Student: The target is a DUF6173 family protein from Clostridiaceae: MELNYLNASGKSAVTGNPPLKEILNAIQAFEQNLEEHQEIALKLGGFGQSLTMFAEEIQCINDNMILFKGVSPHGEACTLIQHISQVNFILAAVPKSRDAETARRIKFMI

The starting binder is an antibody Fv: VH: EVQLVESGGGLVQPGGSLRLSCATSGYSFNLYYMHWVRQAPGKGLEWVASIDPSSGSTNYNQRFKGRFTISLDKSKRTAYLQMNSLRAEDTAVYYCASSGFDILDYWGQGTLVTVSS VL: DIQMTQSPSSLSASVGDRVTITCRASQSLSGLFSDDLHWYQQKPGKAPKVLISYVPRLVSGVPSRFSGSGSGTDFTLTISSLQPEDFATYYCQHYDNGPFTFGQGTKVEIK

Predicted complex (target, then binder):
């Protein structure tokens, strides 16, 4: 079973309550279309508050929970946990960090 | 090898019209928003308009709404800025730029528009 | 709408000097993990390029003599030891869910 792709224009958002597979496939498709020097900034969509982290790993818990691990712009470890019914984030294509040899790509821990 | 190339700038009389083009290559066209940003001589950067190639949605600096229209041709991977009712204060270098979201990652080298009698 | 004011508008400095440029936002830019304020460098006759995305994060290819700091409404770009290639105009920028807003720019000139 394949997930539907979301638009990869940098305002791509995952909202509503889609099946987990669709969420994962959408993130993978977005990442596959990035330029080599670019990586994903994960941003909260629809909450009105600015929140940005650079995702490194996605883990799925009990088919209902998505855990994003990554770093803040300050380089501090961050974890975002969302229930799939409350998924509301934006995938933004941004330039990679100076200190990284290669742009971040997300490790999927399914 | 991302390239954004503006064209269509030049000298135009007040009240005239001009259409700028931004030809793009070397990246996934639907991934990035397209923008026009202008810079009057000796002045700072001023955002003009944006378009989402995937949906066609547009957003304008209200200062220019009604006179300037952003559009695109997906088959040519090209964005346009139609400028009408031009005034002397519209004299500027016009850049096209692209963003993945909130950062203007790629820029062209600009095209000069001079509005003078 | 959020407005951004840079200070100073221009400055003159010598190679090796420490240079500090400020950007003040009319409203707080603070989020949960980040402040979404970006810095650009523009050399004469050239298009701008990104130096800092989401203060203090330096982007690829930017020399370590550049640093960003600040939070909320007050932000600073610092060049620790000015080099000849750093004579340029610097802009802060924020995206406010539609508009791209730039500060007015700070021109750094050779003394």
């Amino acid at each position: 079973m394949e997930l539907n792709y979301l638009n990869a224009s940098g305002k791509s958002a995952v909202t509503g309550n889609p099946p987990l597979k669709e969420i994962l496939n959408a993130i993978q498709a977005f990442e596959q279309n990035l330029e080599e020097h670019q990586e994903i900034a994960l941003k909260l969509g629809g909450f009105g508050q600015s929140l940005t982290m650079f995702a490194e790993e996605i883990q799925c818990i009990n088919d209902n929970m998505i855990l994003f691990k990554g770093v803040s712009p300050h380089g501090e470890a961050c974890t975002l946990i969302q229930h799939i019914s409350q998924v509301n984030f934006i995938l933004a294509a941004v330039p990679k960090s100076r200190d990284a040899e290669t742009a971040r790509r997300i490790k999927f821990m399914i | 090898e991302v390239q954004l190339v503006e064209s269509g700038g030049g000298l135009v009389q007040p009240g005239g019209s001009l259409r700028l083009s931004c030809a793009t290559s070397g990246y996934s066209f639907n991934l990035y928003y397209m923008h026009w940003v202008r810079q009057a001589p000796g002045k700072g950067l001023e955002w003009v308009a944006s378009i989402d190639p995937s949906s066609g949605s547009t957003n304008y600096n209200q200062r220019f709404k009604g006179r300037f229209t952003i559009s695109l041709d997906k088959s040519k991977r090209t964005a346009y800025l139609q400028m009408n009712s031009l005034r002397a204060e519209d004299t500027a270098v016009y850049y096209c730029a692209s963003s993945g979201f909130d950062i203007l990652d790629y820029w062209g080298q600009g095209t000069l528009v001079t509005v003078s009698s | 709408d959020i407005q951004m004011t840079q200070s100073p508008s221009s400055l003159s400095a010598s190679v090796g000097d420490r240079v500090t440029i400020t950007c003040r936002a009319s409203q707080s830019l603070s989020g949960l993990f980040s402040d979404d304020l970006h810095w650009y460098q523009q050399k004469p006759g050239k298009a701008p390029k990104v130096l800092i995305s989401y203060v203090p994060r330096l982007v690829s290819g930017v020399p370590s003599r550049f640093s960003g700091s600040g939070s909320g409404t007050d932000f600073t770009l610092t060049i620790s030891s000015l080099q000849p290639e750093d004579f340029a105009t610097y802009y802060c920028q924020h995206y406010d869910n539609g508009p791209f807003t730039f500060g007015q720019g700070t021109k750094v000139e050779i003394k």

With the heavy chain (HC), light chain (LC) and target each numbered sequentially, how does this design sit?

Tutor: The structures and binding effects here are all predicted by computation, not measured in a laboratory. CDR-H3 lies against the target's strand residues Ile90, Ala92 and Val94, while HC Asp102 and LC Asp36 both form salt bridges with target Lys43. CDR-L1 runs along target Ser50 to Thr52, CDR-L2 makes backbone hydrogen bonds with target Lys96 and Arg98, and CDR-H1 reaches the helix around target Phe30. This is our template until a variant outranks it.

Student: What happens in the first round, with LC L29I/S34H in CDR-L1?

Tutor: It ranks far lower. LC Leu29 has no consistent target contact, whereas LC Ser34 hydrogen-bonds to the backbone of target Thr52 and touches Pro73. The variant cannot be placed reliably, so contacts cannot tell us which substitution is responsible.

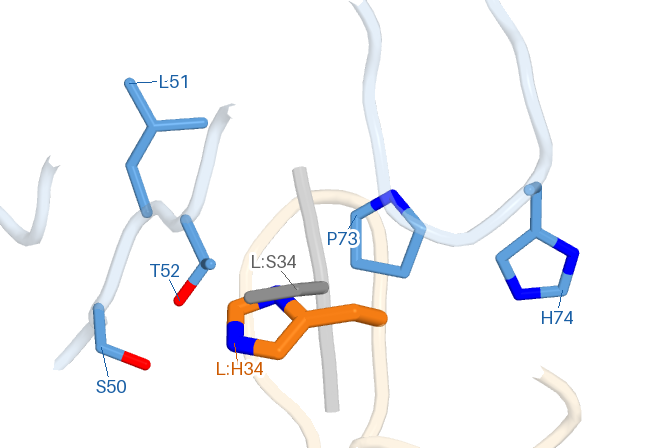
LC S34H near target Thr52 and Pro73, with the old side chain gray, the new one orange and target residues blue. These views use one predicted model apiece and draw its polar contacts as dashes; the text goes by what most predictions agree on, which may be fewer bonds.

Student: And LC D36N, in the same loop?

Tutor: Computed binding goes down. Asparagine still hydrogen-bonds to target Lys43 and Ser50, but the salt bridge disappears, as do the bonds from LC positions 36 and 34 to target Thr52. Since the shape hardly changes, the negative charge probably matters.

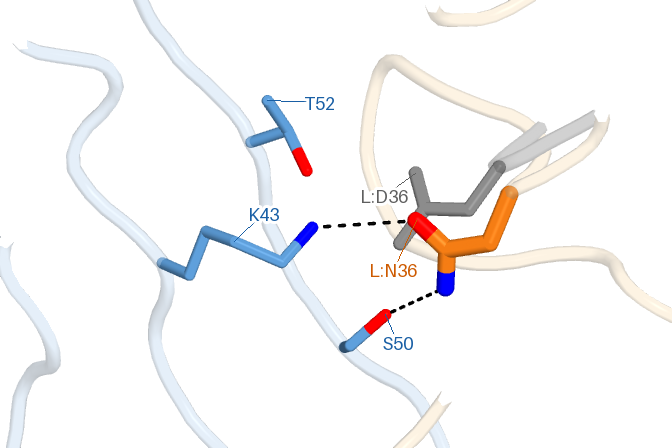
LC D36N beside target Lys43, Ser50 and Thr52.

Student: What does HC D105E do in CDR-H3?

Tutor: It ranks higher and becomes the template. Glutamate keeps the hydrogen bond to target Gln38 and the packing against Pro95, and adds a bond to His37, presumably through its extra reach. HC Tyr106 also gains a bond to target Gln38, while HC Tyr27 eases off target Glu35.

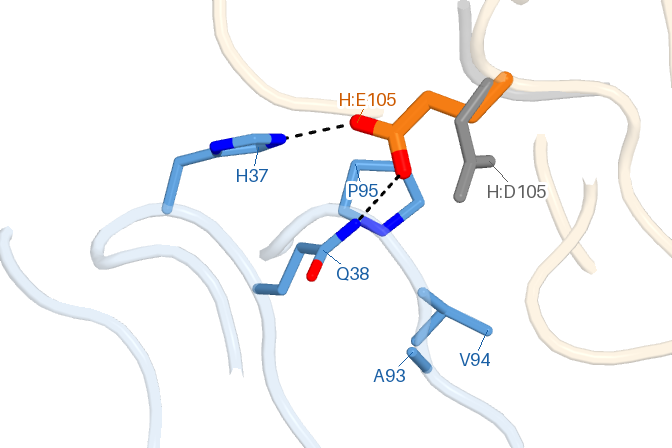
HC D105E with target His37, Gln38 and Pro95.

Student: How about HC G100I in CDR-H3 with LC V55M in CDR-L2?

Tutor: That is a far poorer predicted binder. Isoleucine packs against target Phe30, Ala92 and Ala93, where glycine only skims the surface, and methionine, like valine, grazes target Pro73 and His74. Elsewhere, packing against target Gln38 and hydrogen bonds to Thr52 and Arg98 are lost. Added bulk may shift the whole fit, though neither substitution is tested alone.

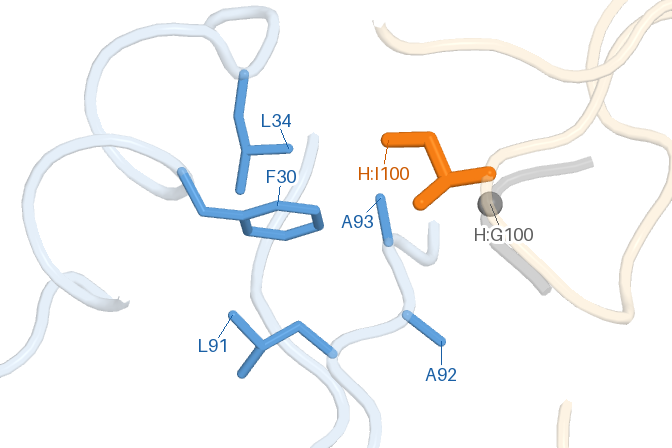
HC G100I near target Phe30, Ala92 and Ala93.

Student: And HC F101V, also in CDR-H3?

Tutor: Computed binding is essentially unchanged, so the template stays. Valine retains phenylalanine's contacts with target Lys43 and Ala92 but loses Ile90. A smaller hydrophobic group seems sufficient here.

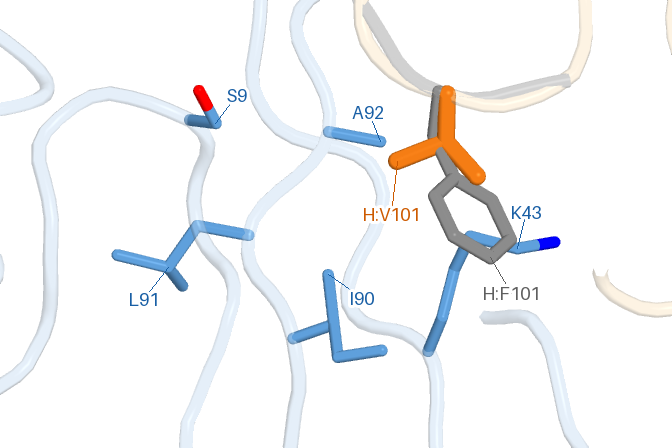
HC F101V with target Lys43, Ile90 and Ala92.

Student: What comes of LC S34G in CDR-L1?

Tutor: It is predicted to destabilize the complex. Serine bonds to the backbone of target Thr52 and rests against Thr52 and Pro73, while glycine merely brushes His74. Losing the hydroxyl is a likely cause, and a more flexible loop may contribute.

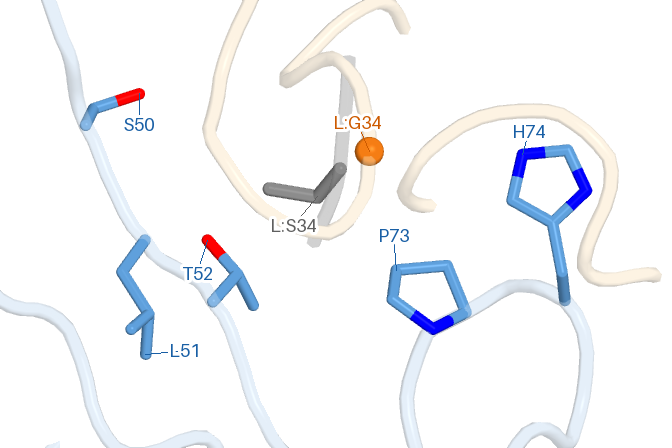
LC S34G beside target Thr52, Pro73 and His74.

Student: What about HC Y27A/Y32F in CDR-H1 with LC L58I in CDR-L2?

Tutor: Computed binding goes up, and all three enter the template. HC position 27 remains at the fringe of target Glu35, and HC Phe32, lacking a hydroxyl, gives up the hydrogen bond to target Gln38. LC Ile58 preserves leucine's backbone bond and packing with target Arg98. Meanwhile, the backbone of LC Pro63 gains a bond to that arginine, and HC Glu105 settles against target His37. These indirect gains may explain the result, but no single substitution can take the credit.

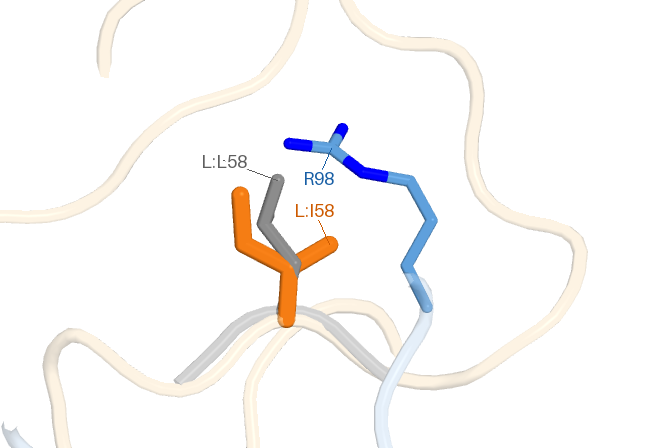
LC L58I next to target Arg98.

Student: How does LC L32Y/V59W fare, spanning CDR-L1 and CDR-L2?

Tutor: It ranks much lower. In the template, LC Leu32 pairs its backbone with target Ser50 and touches Leu51, and LC Val59 sits against target Pro95. Large aromatics may not fit there, but without a dependable model of the variant complex, that is a guess.

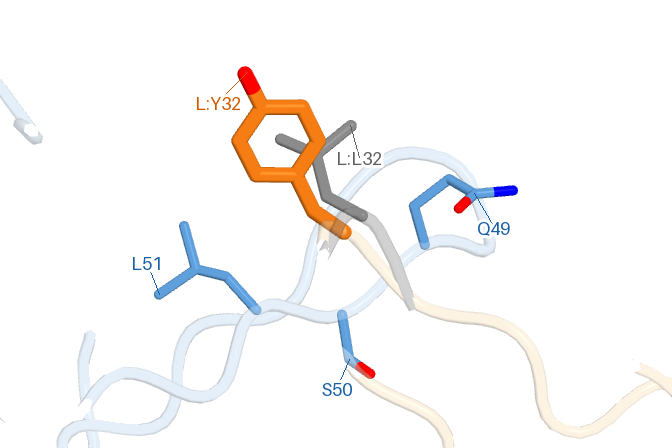
LC L32Y near target Gln49, Ser50 and Leu51.

Student: And HC L31F in CDR-H1 with LC F33N in CDR-L1?

Tutor: This is a better predicted binder and the new template. HC Leu31 contacts target Asn33, whereas phenylalanine also covers Ala29 and Phe30 on that helix. LC Asn33 keeps the contact with target Leu51 and trades Cys78 for a hydrogen bond to the Thr52 backbone. Nearby, LC Leu32 gains packing against target Ser50, and LC Ser34 a bond to target Thr52. A broad ring plausibly suits the helix and an amide the strand's exposed backbone, though their contributions are not separated.

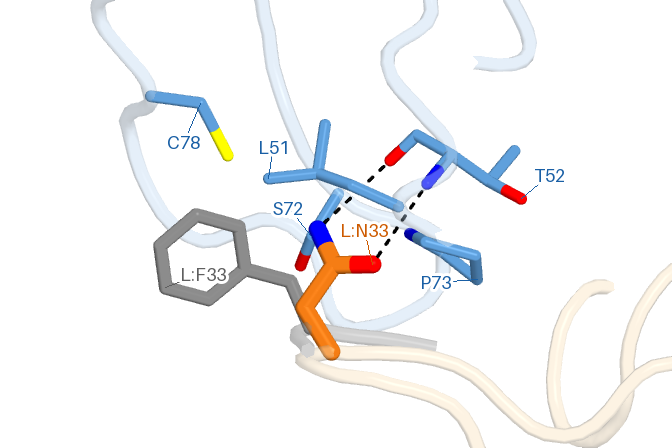
LC F33N with target Leu51, Thr52 and Cys78.

Student: What does LC I58V do in CDR-L2?

Tutor: It ranks about level, and the template keeps isoleucine. Both residues pack against target Arg98 and share a backbone hydrogen bond with it, so the extra carbon appears to matter little.

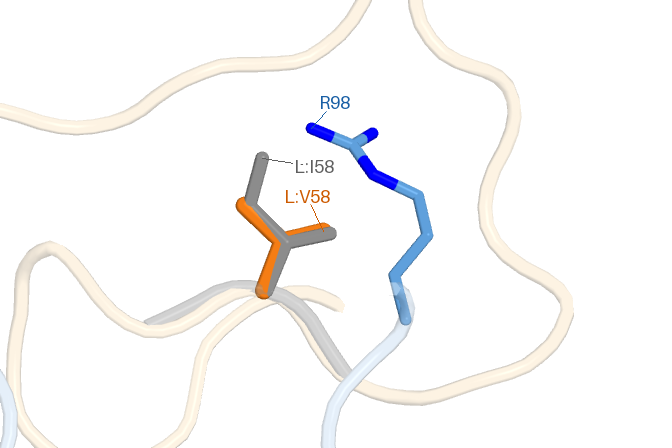
LC I58V next to target Arg98.

Student: How about HC F101L/D102K in CDR-H3 with LC S60R in CDR-L2?

Tutor: Computed binding drops sharply, and no trustworthy arrangement emerges. The substitutions alter HC Phe101's packing site, LC Ser60's contact with target Lys96, and HC Asp102's salt bridge with target Lys43. Putting positive charges beside two target lysines suggests repulsion, although this round cannot isolate a cause.

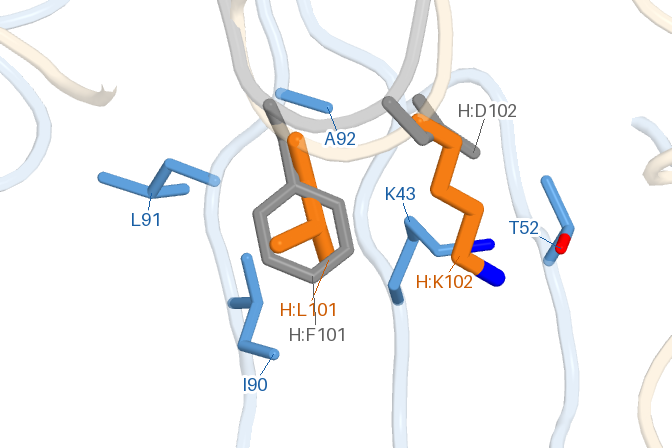
HC F101L/D102K, overlaid on the earlier design's pose, near target Lys43, Ile90 and Ala92.

Student: And HC F31A in CDR-H1 with LC S34Q/D36S in CDR-L1?

Tutor: The combination ranks lower. Alanine gives up nearly all of phenylalanine's helix contact, and LC Ser36 cannot form the salt bridge with target Lys43. LC Gln34 leaves target Thr52 and Pro73 for Ser50, which loses its backbone bond with LC Leu32. A new bond from LC Asp35 to target Thr52 apparently does not compensate.

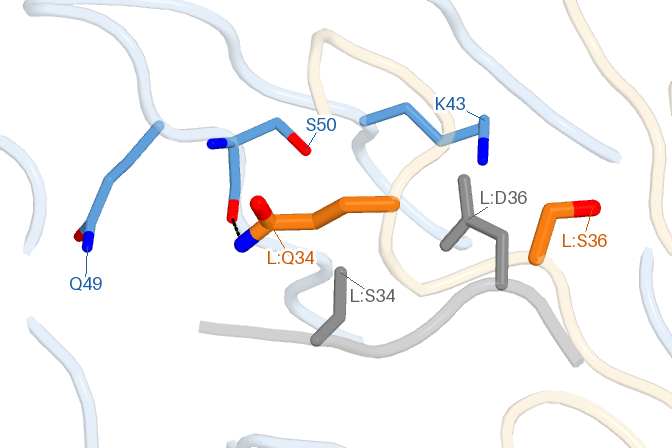
LC S34Q/D36S near target Lys43, Gln49 and Ser50, with the old binder overlaid on the new pose.

Student: What about HC E105T in CDR-H3 with LC N33L/V55Q in CDR-L1 and CDR-L2?

Tutor: Together they are predicted to destabilize the complex greatly. Threonine loses glutamate's hydrogen bonds to target His37 and Gln38. LC Leu33 adds packing against target Ser72 and Cys78, but both it and LC Ser34 lack the earlier bonds to target Thr52. LC position 55 stays peripheral. Despite some gains elsewhere, extra packing seems a poor exchange for those polar contacts.

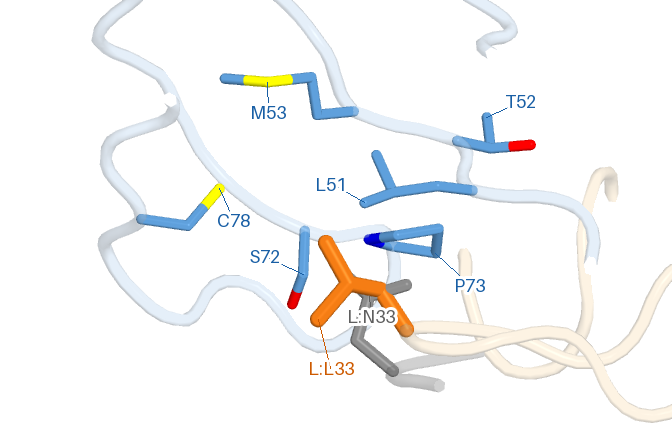
LC N33L with target Leu51, Thr52, Ser72 and Cys78.

Student: What follows from HC Y106W in CDR-H3 with LC Y54P in CDR-L2?

Tutor: A poorer predicted binder results. Tryptophan lies against target Glu35 and Gln38 but loses tyrosine's hydrogen bond to Gln38. Proline keeps the contact with target Pro73 and loses Phe54. Other contacts shuffle too: HC Ile103 slides from target Val94 to Pro95, and LC Asp35 replaces LC Leu32 in bonding to target Ser50. Either substitution could be responsible.

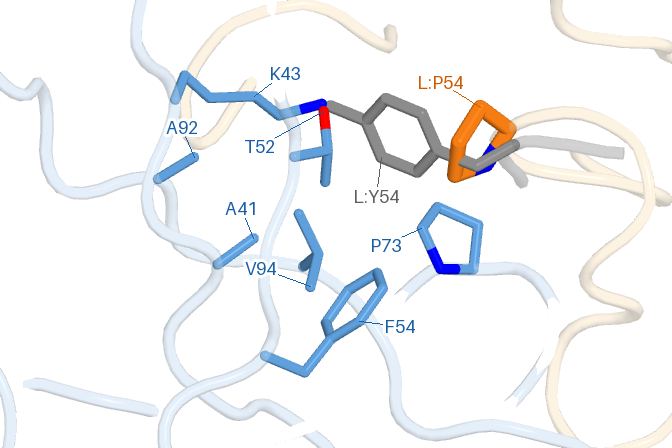
LC Y54P near target Phe54, Pro73 and Val94.

Student: And HC F31L/F101L, in CDR-H1 and CDR-H3, with LC S34R in CDR-L1?

Tutor: It ranks far below the template. The changes replace the rings that meet the target's helix and Ala92, along with the serine bonded to target Thr52. Arginine may be too large for that site, but the variant's placement is too uncertain to show what happens.

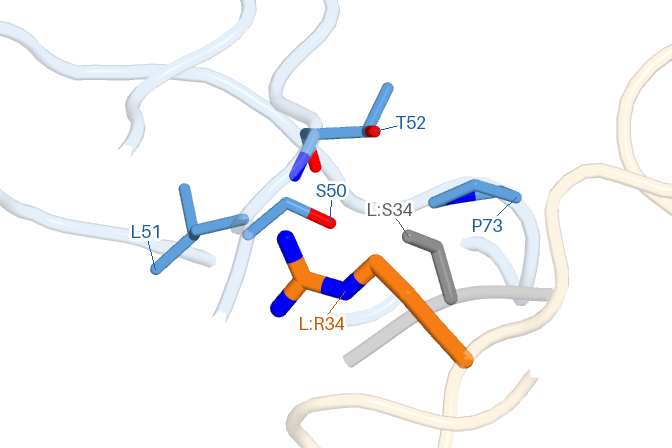
LC S34R, overlaid on the earlier design's pose, near target Ser50, Thr52 and Pro73.

Student: Which design comes out best overall?

Tutor: The one carrying HC Y27A/L31F/Y32F/D105E and LC F33N/L58I. It ranks far higher than the start, with a confidently predicted interface. Its sequence is: VH: EVQLVESGGGLVQPGGSLRLSCATSGASFNFFYMHWVRQAPGKGLEWVASIDPSSGSTNYNQRFKGRFTISLDKSKRTAYLQMNSLRAEDTAVYYCASSGFDILEYWGQGTLVTVSS VL: DIQMTQSPSSLSASVGDRVTITCRASQSLSGLNSDDLHWYQQKPGKAPKVLISYVPRIVSGVPSRFSGSGSGTDFTLTISSLQPEDFATYYCQHYDNGPFTFGQGTKVEIK

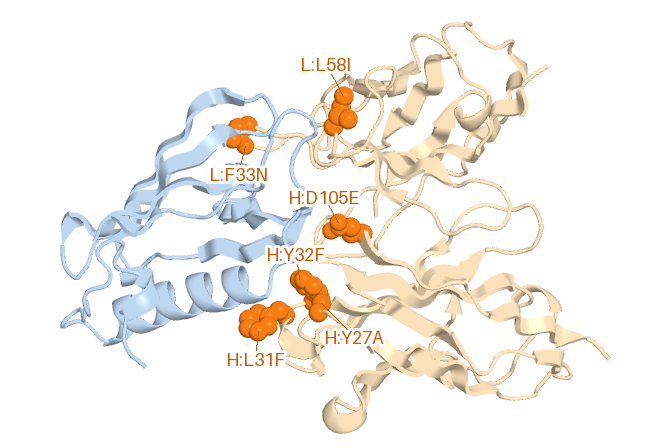
The whole final complex, target pale blue and binder pale orange, with side chains that differ from the start as orange spheres.

Student: So what does this target want from a binder?

Tutor: The predictions favor negative charge around target Lys43, from LC Asp36 and probably HC Asp102, and a glutamate at HC 105 long enough to reach target His37 as well as Gln38. Along target Ser50 to Thr52, they favor hydrogen bonding from a small serine at LC 34, apparently supported by LC Asn33 and the LC Leu32 backbone.

On the evidence of combined substitutions, aromatics seem suited to HC 31, against the target helix, and LC 54, against target Phe54. HC 101 and LC 58 each tolerate a smaller hydrophobic side chain, and CDR-L2 holds target Lys96 and Arg98 largely through backbone bonds.

The predictions argue against neutralizing LC Asp36 or replacing LC Ser34. More tentatively, they disfavor positive charges beside the target's lysines, and extra bulk at HC 100, LC 32 or LC 59.